Side-chain replacements in a minibinder against a RecJ OB domain-containing protein

The target was a RecJ OB domain-containing protein from Weeksellaceae, of which the sequence used may represent a single domain. Its binding site was a patch of strands and loops where aromatic side chains lay among polar residues and many lysines.

Target sequence: MFNFKDLGITPKNTQFTGKKIDMDDIINIEIIVHGFEIKDSTKKHGTKYLTLQIEKDQIKRVVFTGSKNLIDLIQQVPKDKFPFKTTIAKQDKRLEFT

Starting sequence of the 86-residue binder: SYAREFLAILSAYDDPEDGAEAALSAMTPDQLREAARSGELDGPLYEDGDEFYVVVEFGDEFYVLTARDTDDRLVYIEADLIEADQ

This is the structural model for those sequences.
Amino acid sequence: MFNFKDLGITPKNTQFTGKKIDMDDIINIEIIVHGFEIKDSTKKHGTKYLTLQIEKDQIKRVVFTGSKNLIDLIQQVPKDKFPFKTTIAKQDKRLEFT
Amino acid sequence: SYAREFLAILSAYDDPEDGAEAALSAMTPDQLREAARSGELDGPLYEDGDEFYVVVEFGDEFYVLTARDTDDRLVYIEADLIEADQ
Repeated sequence: MFNFKDLGITPKNTQFTGKKIDMDDIINIEIIVHGFEIKDSTKKHGTKYLTLQIEKDQIKRVVFTGSKNLIDLIQQVPKDKFPFKTTIAKQDKRLEFT
Repeated sequence: SYAREFLAILSAYDDPEDGAEAALSAMTPDQLREAARSGELDGPLYEDGDEFYVVVEFGDEFYVLTARDTDDRLVYIEADLIEADQ
């Protein structure tokens, strides 16, 4: 029987690295997405926001977005496909990974 | 608690920038960290260097509040709306 700590498992790191960058400053720019976190509103049912750990020009940054489309898409990415390279584009007034 | 004090100050204002400045200015960095650890804030606290980012709910929207630790005081920088449905 093992203690949890003896298994060599590192607890999930929910902290992000790097300074905040606006979504508008990374549109149509190649980035690497290292991870994400989704939080739900405690006040308004169904309202969520997405936090992305990204890398732009080899510099770690954090971006926040309430885009429902990006949230839906990133939740479909298998965990073993992180990090992944992408460009975030606005198509038909919606953000999407390309 | 520091979290309840922070949120009470924030909610006393109609303008999120005014509320954010007042609420952040009422806290030291350690007090804001304690507020975040209590689990009573609307969202997480994140630090990078001397900058603090905290997500709050104001009205029915999310804002990222940014402050800088200057001489053990939080100096307000901005409150940015997290835009939904772009």

All structures and changes in binding described here were predicted by computer, and none was measured in the laboratory. Each variant was made from the best design so far, called the template, and its replacements were carried forward only if they improved on it.

The first variant combined Glu57Thr, Phe62Gln and Gln86Thr. Binder Glu57 had hydrogen-bonded to target Ser41 and Thr42, Phe62 had rested against target Ser41, Thr47, Lys48 and Tyr49, and Gln86 had touched target Leu95. Against the template, the variant lost on predicted affinity. Thr57 made none of the hydrogen bonds, Gln62 kept only target Ser41 and Tyr49, and Thr86 merely grazed target Arg94. A looser hold around target Ser41 was a plausible cause, although no replacement could be singled out.

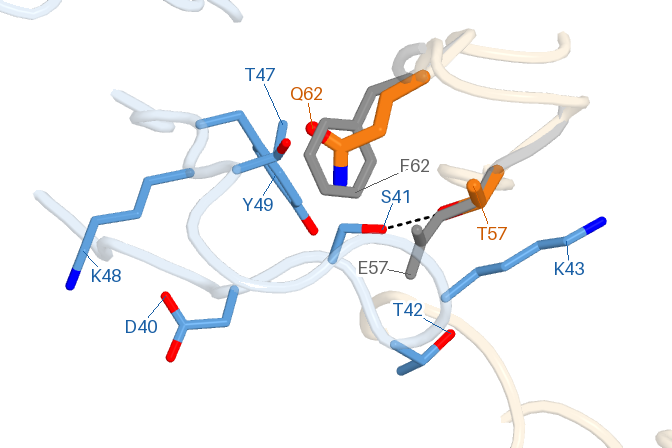
Phe62Gln and Glu57Thr beside target Ser41, Thr42, Lys43 and Tyr49, with old side chains in gray, new ones in orange and target residues in blue. Here and below, any dashes link polar atoms that lie close in one sampled model; the text follows the consensus of the predictions, so the two can differ.

Leu81Pro altered a residue in the binder's fourth strand that had no lasting contact with the target. Its modelled binding was about equivalent to the template's. Proline made no steady contact either, and was not kept.

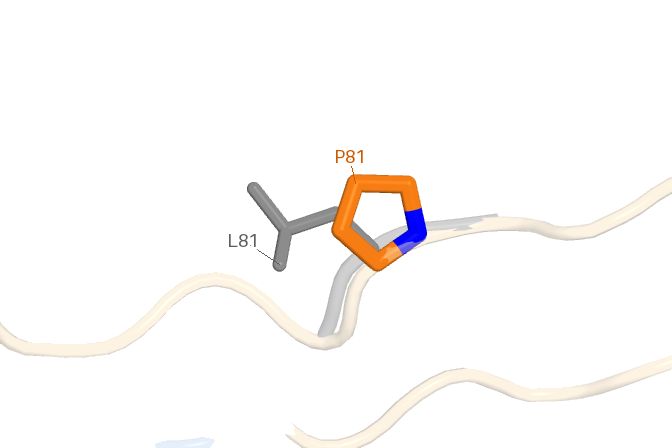
Leu81Pro, with no target residue near enough to be drawn.

Asp48Leu, Asp80Glu and Gln86Tyr were introduced together. Binder Asp48 had hydrogen-bonded to the backbone of target Gly18 and formed a salt bridge with target Lys19, Asp80 had paired with target Lys20, and Gln86 had lain against target Leu95. Much weaker binding was computed for this variant. Leu48 touched the same residues without the polar bonds, Glu80 preserved its salt bridge, and Tyr86 made only glancing contacts. Leucine cannot balance a lysine's charge, which made position 48 the likeliest source of the loss, though it was not tested alone.

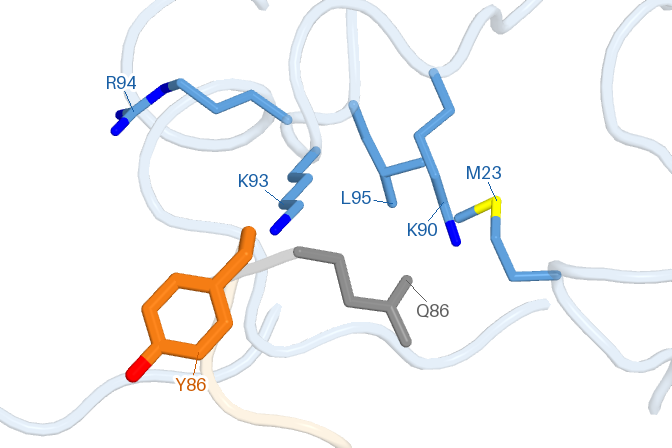
Gln86Tyr near target Lys93, Arg94 and Leu95.

Val55Ala shortened a side chain in the binder's second strand that had packed against target Tyr49 and Phe64. Predicted engagement of the target was reduced relative to the template. Alanine reached only Tyr49, and binder Tyr53 lost a hydrogen bond to the backbone of target Lys20. Removing two methyl groups probably left the aromatic patch less well covered.

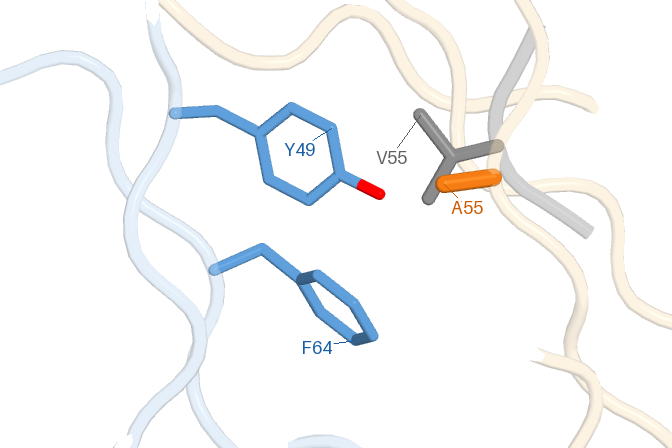
Val55Ala beside target Tyr49 and Phe64.

Phe62Val removed the third-strand ring that had spanned target Ser41, Thr47, Lys48 and Tyr49. Incorporating it was predicted to reduce affinity. Of those four partners, valine retained only Tyr49, and a few contacts gained elsewhere did not compensate. Hydrophobic character alone seemed insufficient without the reach of the ring.

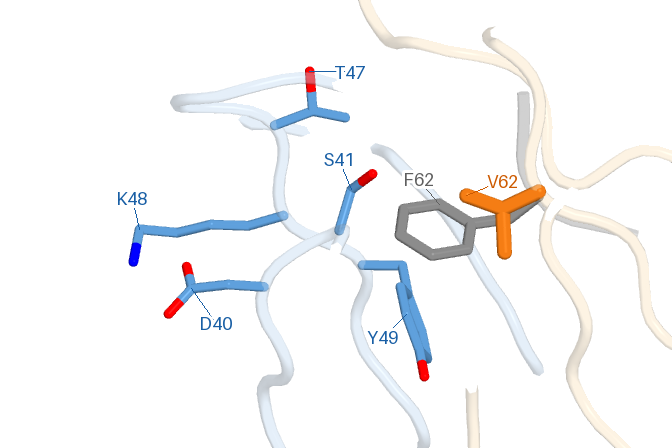
Phe62Val with target Ser41, Thr47, Lys48 and Tyr49.

Asp42Ser, Glu57Gln and Asp60Glu changed three acidic binder residues facing one target loop. Asp42 had formed a salt bridge with target Lys43, Glu57 had bonded to target Ser41 and Thr42, and Asp60 had touched target Lys44. The variant was expected to be a poorer binder than the template. Ser42 made no steady contact, and Gln57 kept its bonds to the two side chains but lost the one to the Thr42 backbone, while Glu60 gained a salt bridge with Lys44. Removing two negative charges near these lysines may have outweighed that gain.

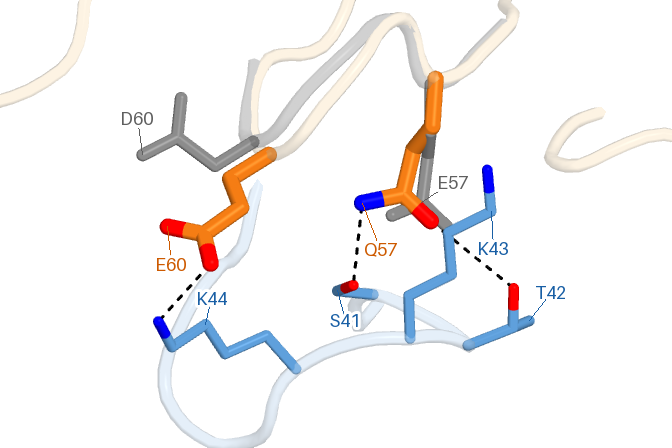
Glu57Gln and Asp60Glu along target Ser41, Thr42, Lys43 and Lys44.

Val55Met lengthened the binder side chain that sat on target Tyr49 and Phe64. Against the template, this variant lost heavily on predicted affinity. Methionine still touched both rings, and the binder backbone gained hydrogen bonds to Tyr49. However, binder Glu57, Asp60 and Phe62 lost contacts with target Thr42, Lys44 and Lys48, respectively. The extra bulk probably shifted the neighboring interface. Together with the alanine result, this suggested a space closely matched to valine.

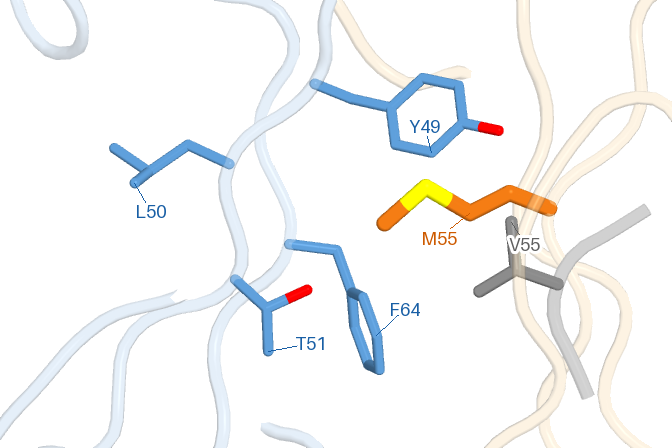
Val55Met with target Tyr49, Thr51 and Phe64.

The next variant carried Phe62Tyr, Glu78Trp and Asp85Ala. Binder Phe62 had lain across target Ser41, Thr47, Lys48 and Tyr49, Glu78 had paired with target Lys20, and Asp85 had only brushed the target. Modelled binding was far weaker than the template's. Tyr62 gained a hydrogen bond to the Ser41 backbone but lost Lys48, Trp78 made no steady contact, and Ala85 met target Ser67 and the backbone of target Lys68. The broken salt bridge, a poorly accommodated hydroxyl, or both could have been responsible.

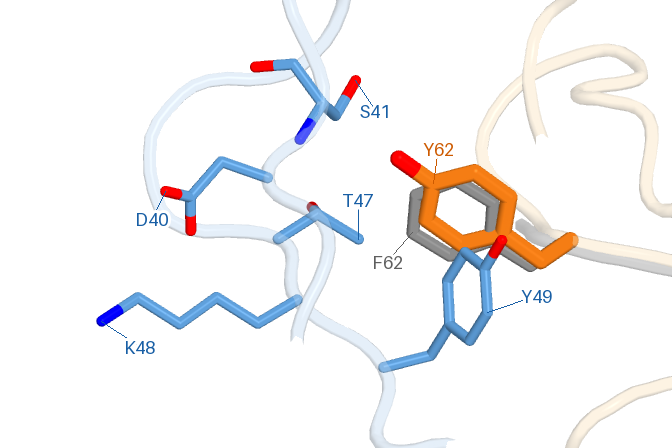
Phe62Tyr with target Ser41, Thr47, Lys48 and Tyr49.

Glu5Leu changed a residue in the binder's first helix that had no regular partner on the target. Computed binding was essentially unaltered. Leucine found no partner either, and the template stood.

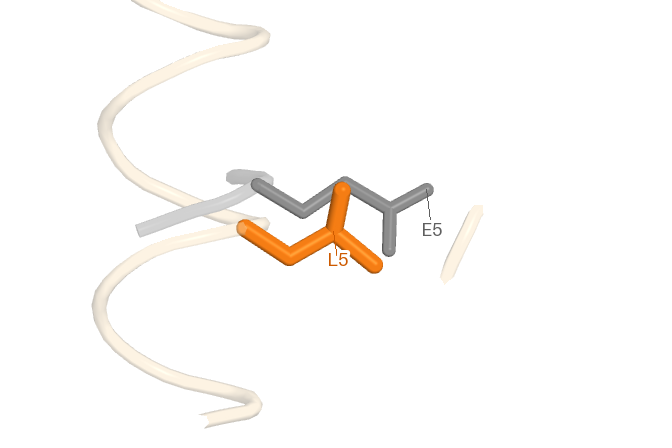
Glu5Leu, with no target residue within drawing distance.

Phe58Tyr, Asp72Asn and Glu83Lys followed. Of the original residues, only Glu83 had a steady contact, a hydrogen bond between its backbone and that of target Gly66. Predicted engagement was comparable to the template's. Lys83 preserved the bond and added a salt bridge with target Asp24, but the new ion pair brought no evident net benefit.

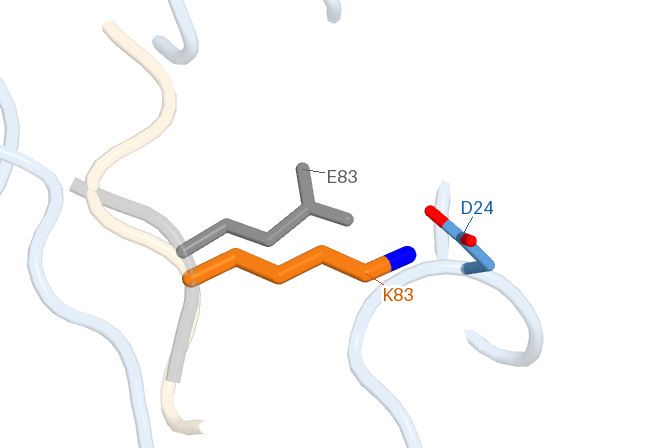
Glu83Lys beside target Asp24.

Glu83Gln neutralized the same binder residue, whose backbone had bonded to target Gly66. Incorporating it was predicted to leave affinity about the same. The bond persisted, as would be expected of an interaction that does not use the side chain.

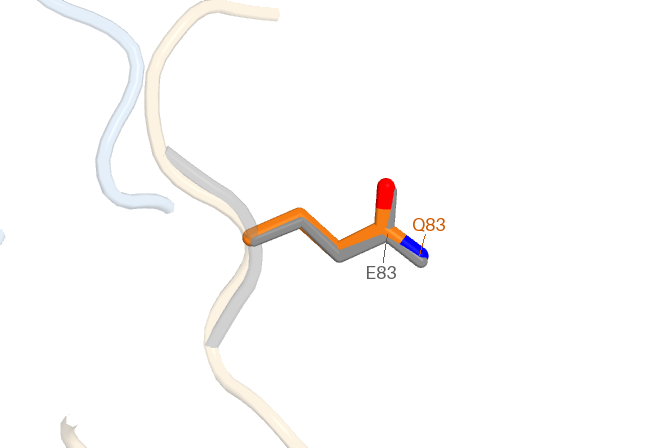
Glu83Gln, with no target residue close enough to show.

Asp42Arg reversed the charge of the binder loop residue that had paired with target Lys43. This variant was expected to be a better binder, and it became the template. Arginine gave up the salt bridge but lay against target Thr42 and hydrogen-bonded to it. Binder Glu57 gained contacts with target Thr42 and the Lys43 backbone, while binder Tyr53 lost its bond to the backbone of target Lys20. A long side chain that donates hydrogen bonds may have fitted this loop well enough to offset the nearby positive charge.

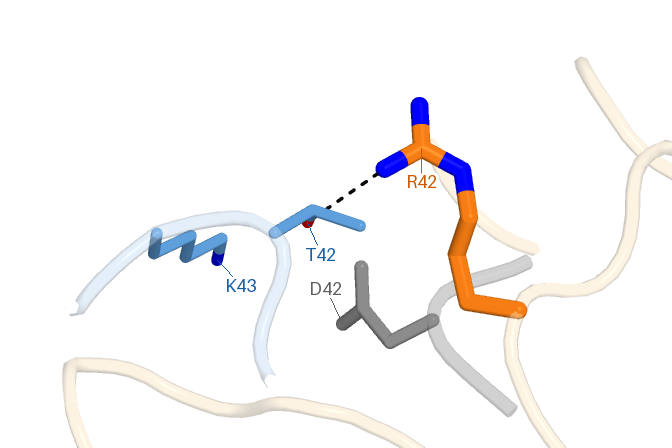
Asp42Arg beside target Thr42 and Lys43.

Arg37Ala, Ala84Glu and Asp85Gln were added to the Arg42 template. Binder Arg37, in the third helix, had made no steady contact, and Ala84 and Asp85 had only grazed target Gly66. Tighter binding was computed, and all three replacements were carried forward. Glu84 formed salt bridges with target Lys44 and Lys68, while Gln85 rested on target Ser67 and made backbone-to-backbone hydrogen bonds with target Gly66 and Lys68. Ala37 remained uninvolved, so anchoring of the binder's tail was the likely explanation, although the individual contributions were not separated.

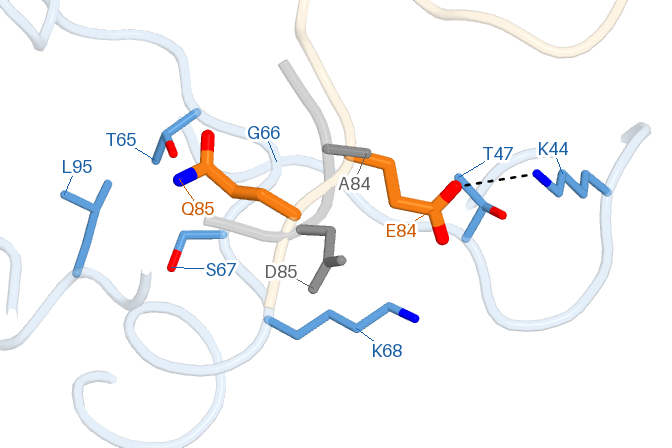
Ala84Glu and Asp85Gln with target Lys44, Gly66, Ser67 and Lys68.

Glu83Lys was then tried alone, at a position still joined through its backbone to target Gly66. Against the template, the variant roughly tied on predicted affinity and was not kept. The backbone bond remained and binder Gln85 gained a contact with target Leu95, but the earlier salt bridge with target Asp24 did not recur. Charge at position 83 again seemed to matter little.

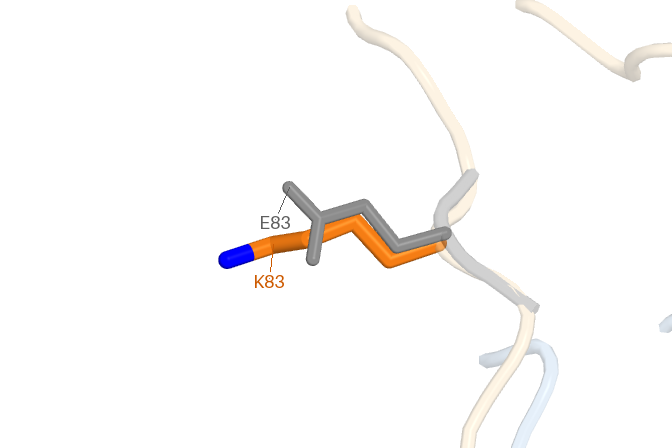
Glu83Lys, with no target residue near enough to be drawn.

Ile82Val trimmed a binder loop residue that had nestled against target Tyr49, Phe64 and Thr65. Modelled binding was weaker than the template's. Valine kept Phe64 and Thr65 but no longer reached Tyr49, suggesting that isoleucine's one additional carbon helped complete the packing over the aromatic patch.

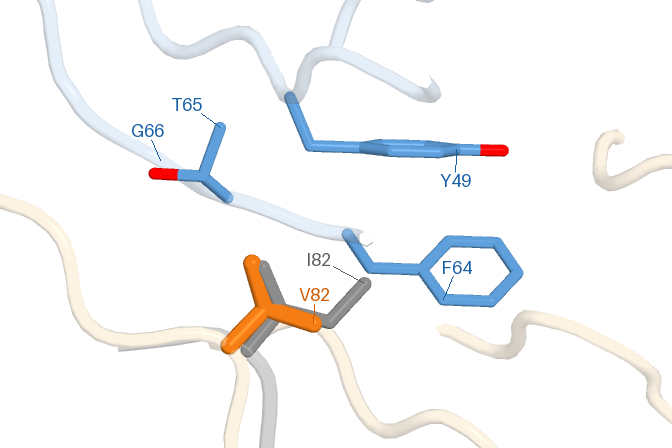
Ile82Val with target Tyr49, Phe64 and Thr65.

Pro44Thr replaced a binder loop proline that had leaned on target Glu37. Predicted engagement improved, and the variant became the template. Thr44 packed against target Phe16, Tyr49 and Phe64, hydrogen-bonded to Glu37 and Tyr49, and bonded to Tyr49 through its backbone as well. The backbone of binder Arg42 also gained a bond to target Lys39. Unlike proline, threonine offers a hydroxyl and a backbone NH, and these, with its methyl group, probably suited a site that was both polar and aromatic.

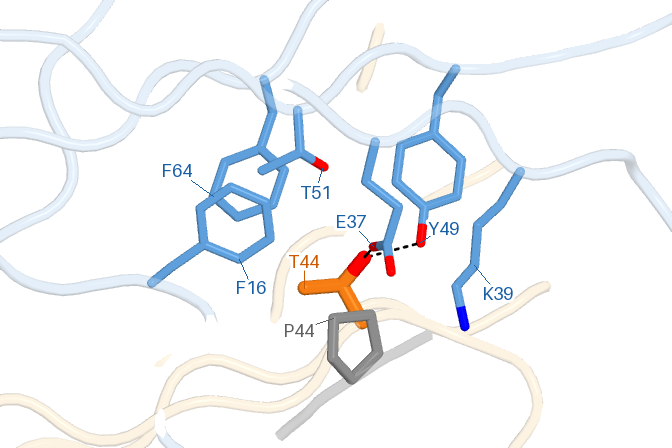
Pro44Thr among target Phe16, Glu37, Lys39, Tyr49 and Phe64.

Glu34Gly, Leu45Val and Glu83Gly were made together. Binder Glu34 had no steady contact, Leu45 had brushed target Asn13, and Glu83 now only skimmed target Gly66 and Ser67. Incorporating the three was predicted to reduce affinity. The new residues made little or no contact, but binder Arg42 lost its bond to target Lys39 and binder Thr44 lost target Phe16 and Glu37, despite some gains nearby. Flexible glycines or the branched valine next to Thr44 may have unsettled that loop indirectly, though the contacts did not show which.

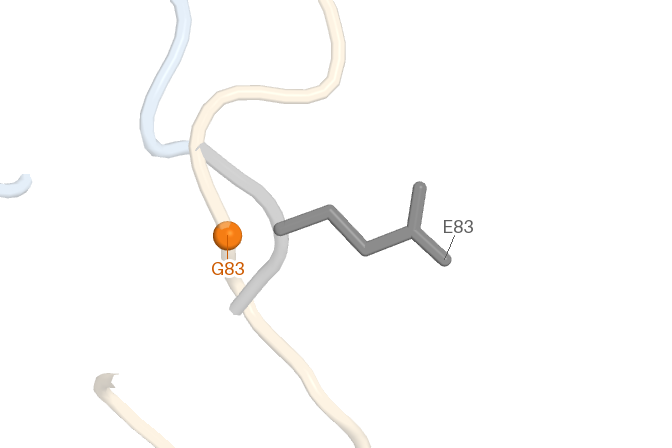
Glu83Gly, with no target residue close enough to show.

The best design overall carried Arg37Ala, Asp42Arg, Pro44Thr, Ala84Glu and Asp85Gln. It was predicted to bind far better than the starting design, and its interface was modelled with confidence.

Final sequence: SYAREFLAILSAYDDPEDGAEAALSAMTPDQLREAAASGELRGTLYEDGDEFYVVVEFGDEFYVLTARDTDDRLVYIEADLIEEQQ

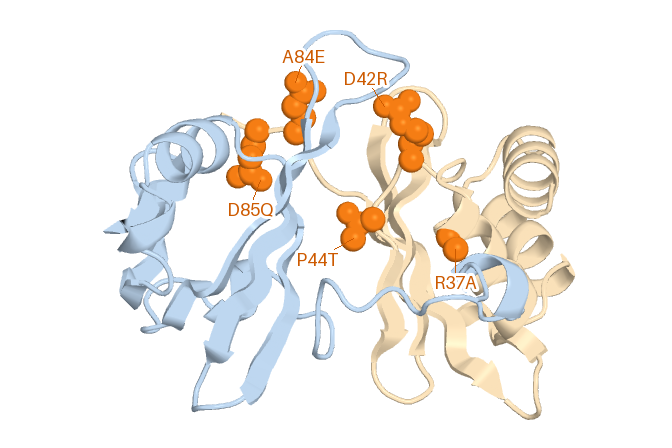
The whole final complex, with the target in pale blue, the binder in pale orange and side chains that differ from the start as orange spheres.

The predictions favored a binder that covered target Tyr49 and Phe64 with closely fitted hydrophobic side chains, namely valine at position 55 and isoleucine at 82, with phenylalanine at 62 reaching from target Tyr49 to Ser41. At binder position 44 they favored threonine, able both to pack and to hydrogen-bond, and at 42 they preferred arginine to aspartate. Around this core, the favored design met target lysines with acidic residues at 51, 78, 80 and 84. It also held target loops through the side chains of binder Asp48 and Glu57 and the backbone of binder Gln85, although none of these polar contacts was tested in isolation.

The predictions argued against shrinking binder positions 55, 62 or 82, and strongly against methionine at 55. Variants that removed the acid at 48, 57 or 78 also fared worse, always in company with other replacements. Changes confined to residues away from the interface, or exchanges among glutamate, glutamine and lysine at 83, offered little predicted benefit.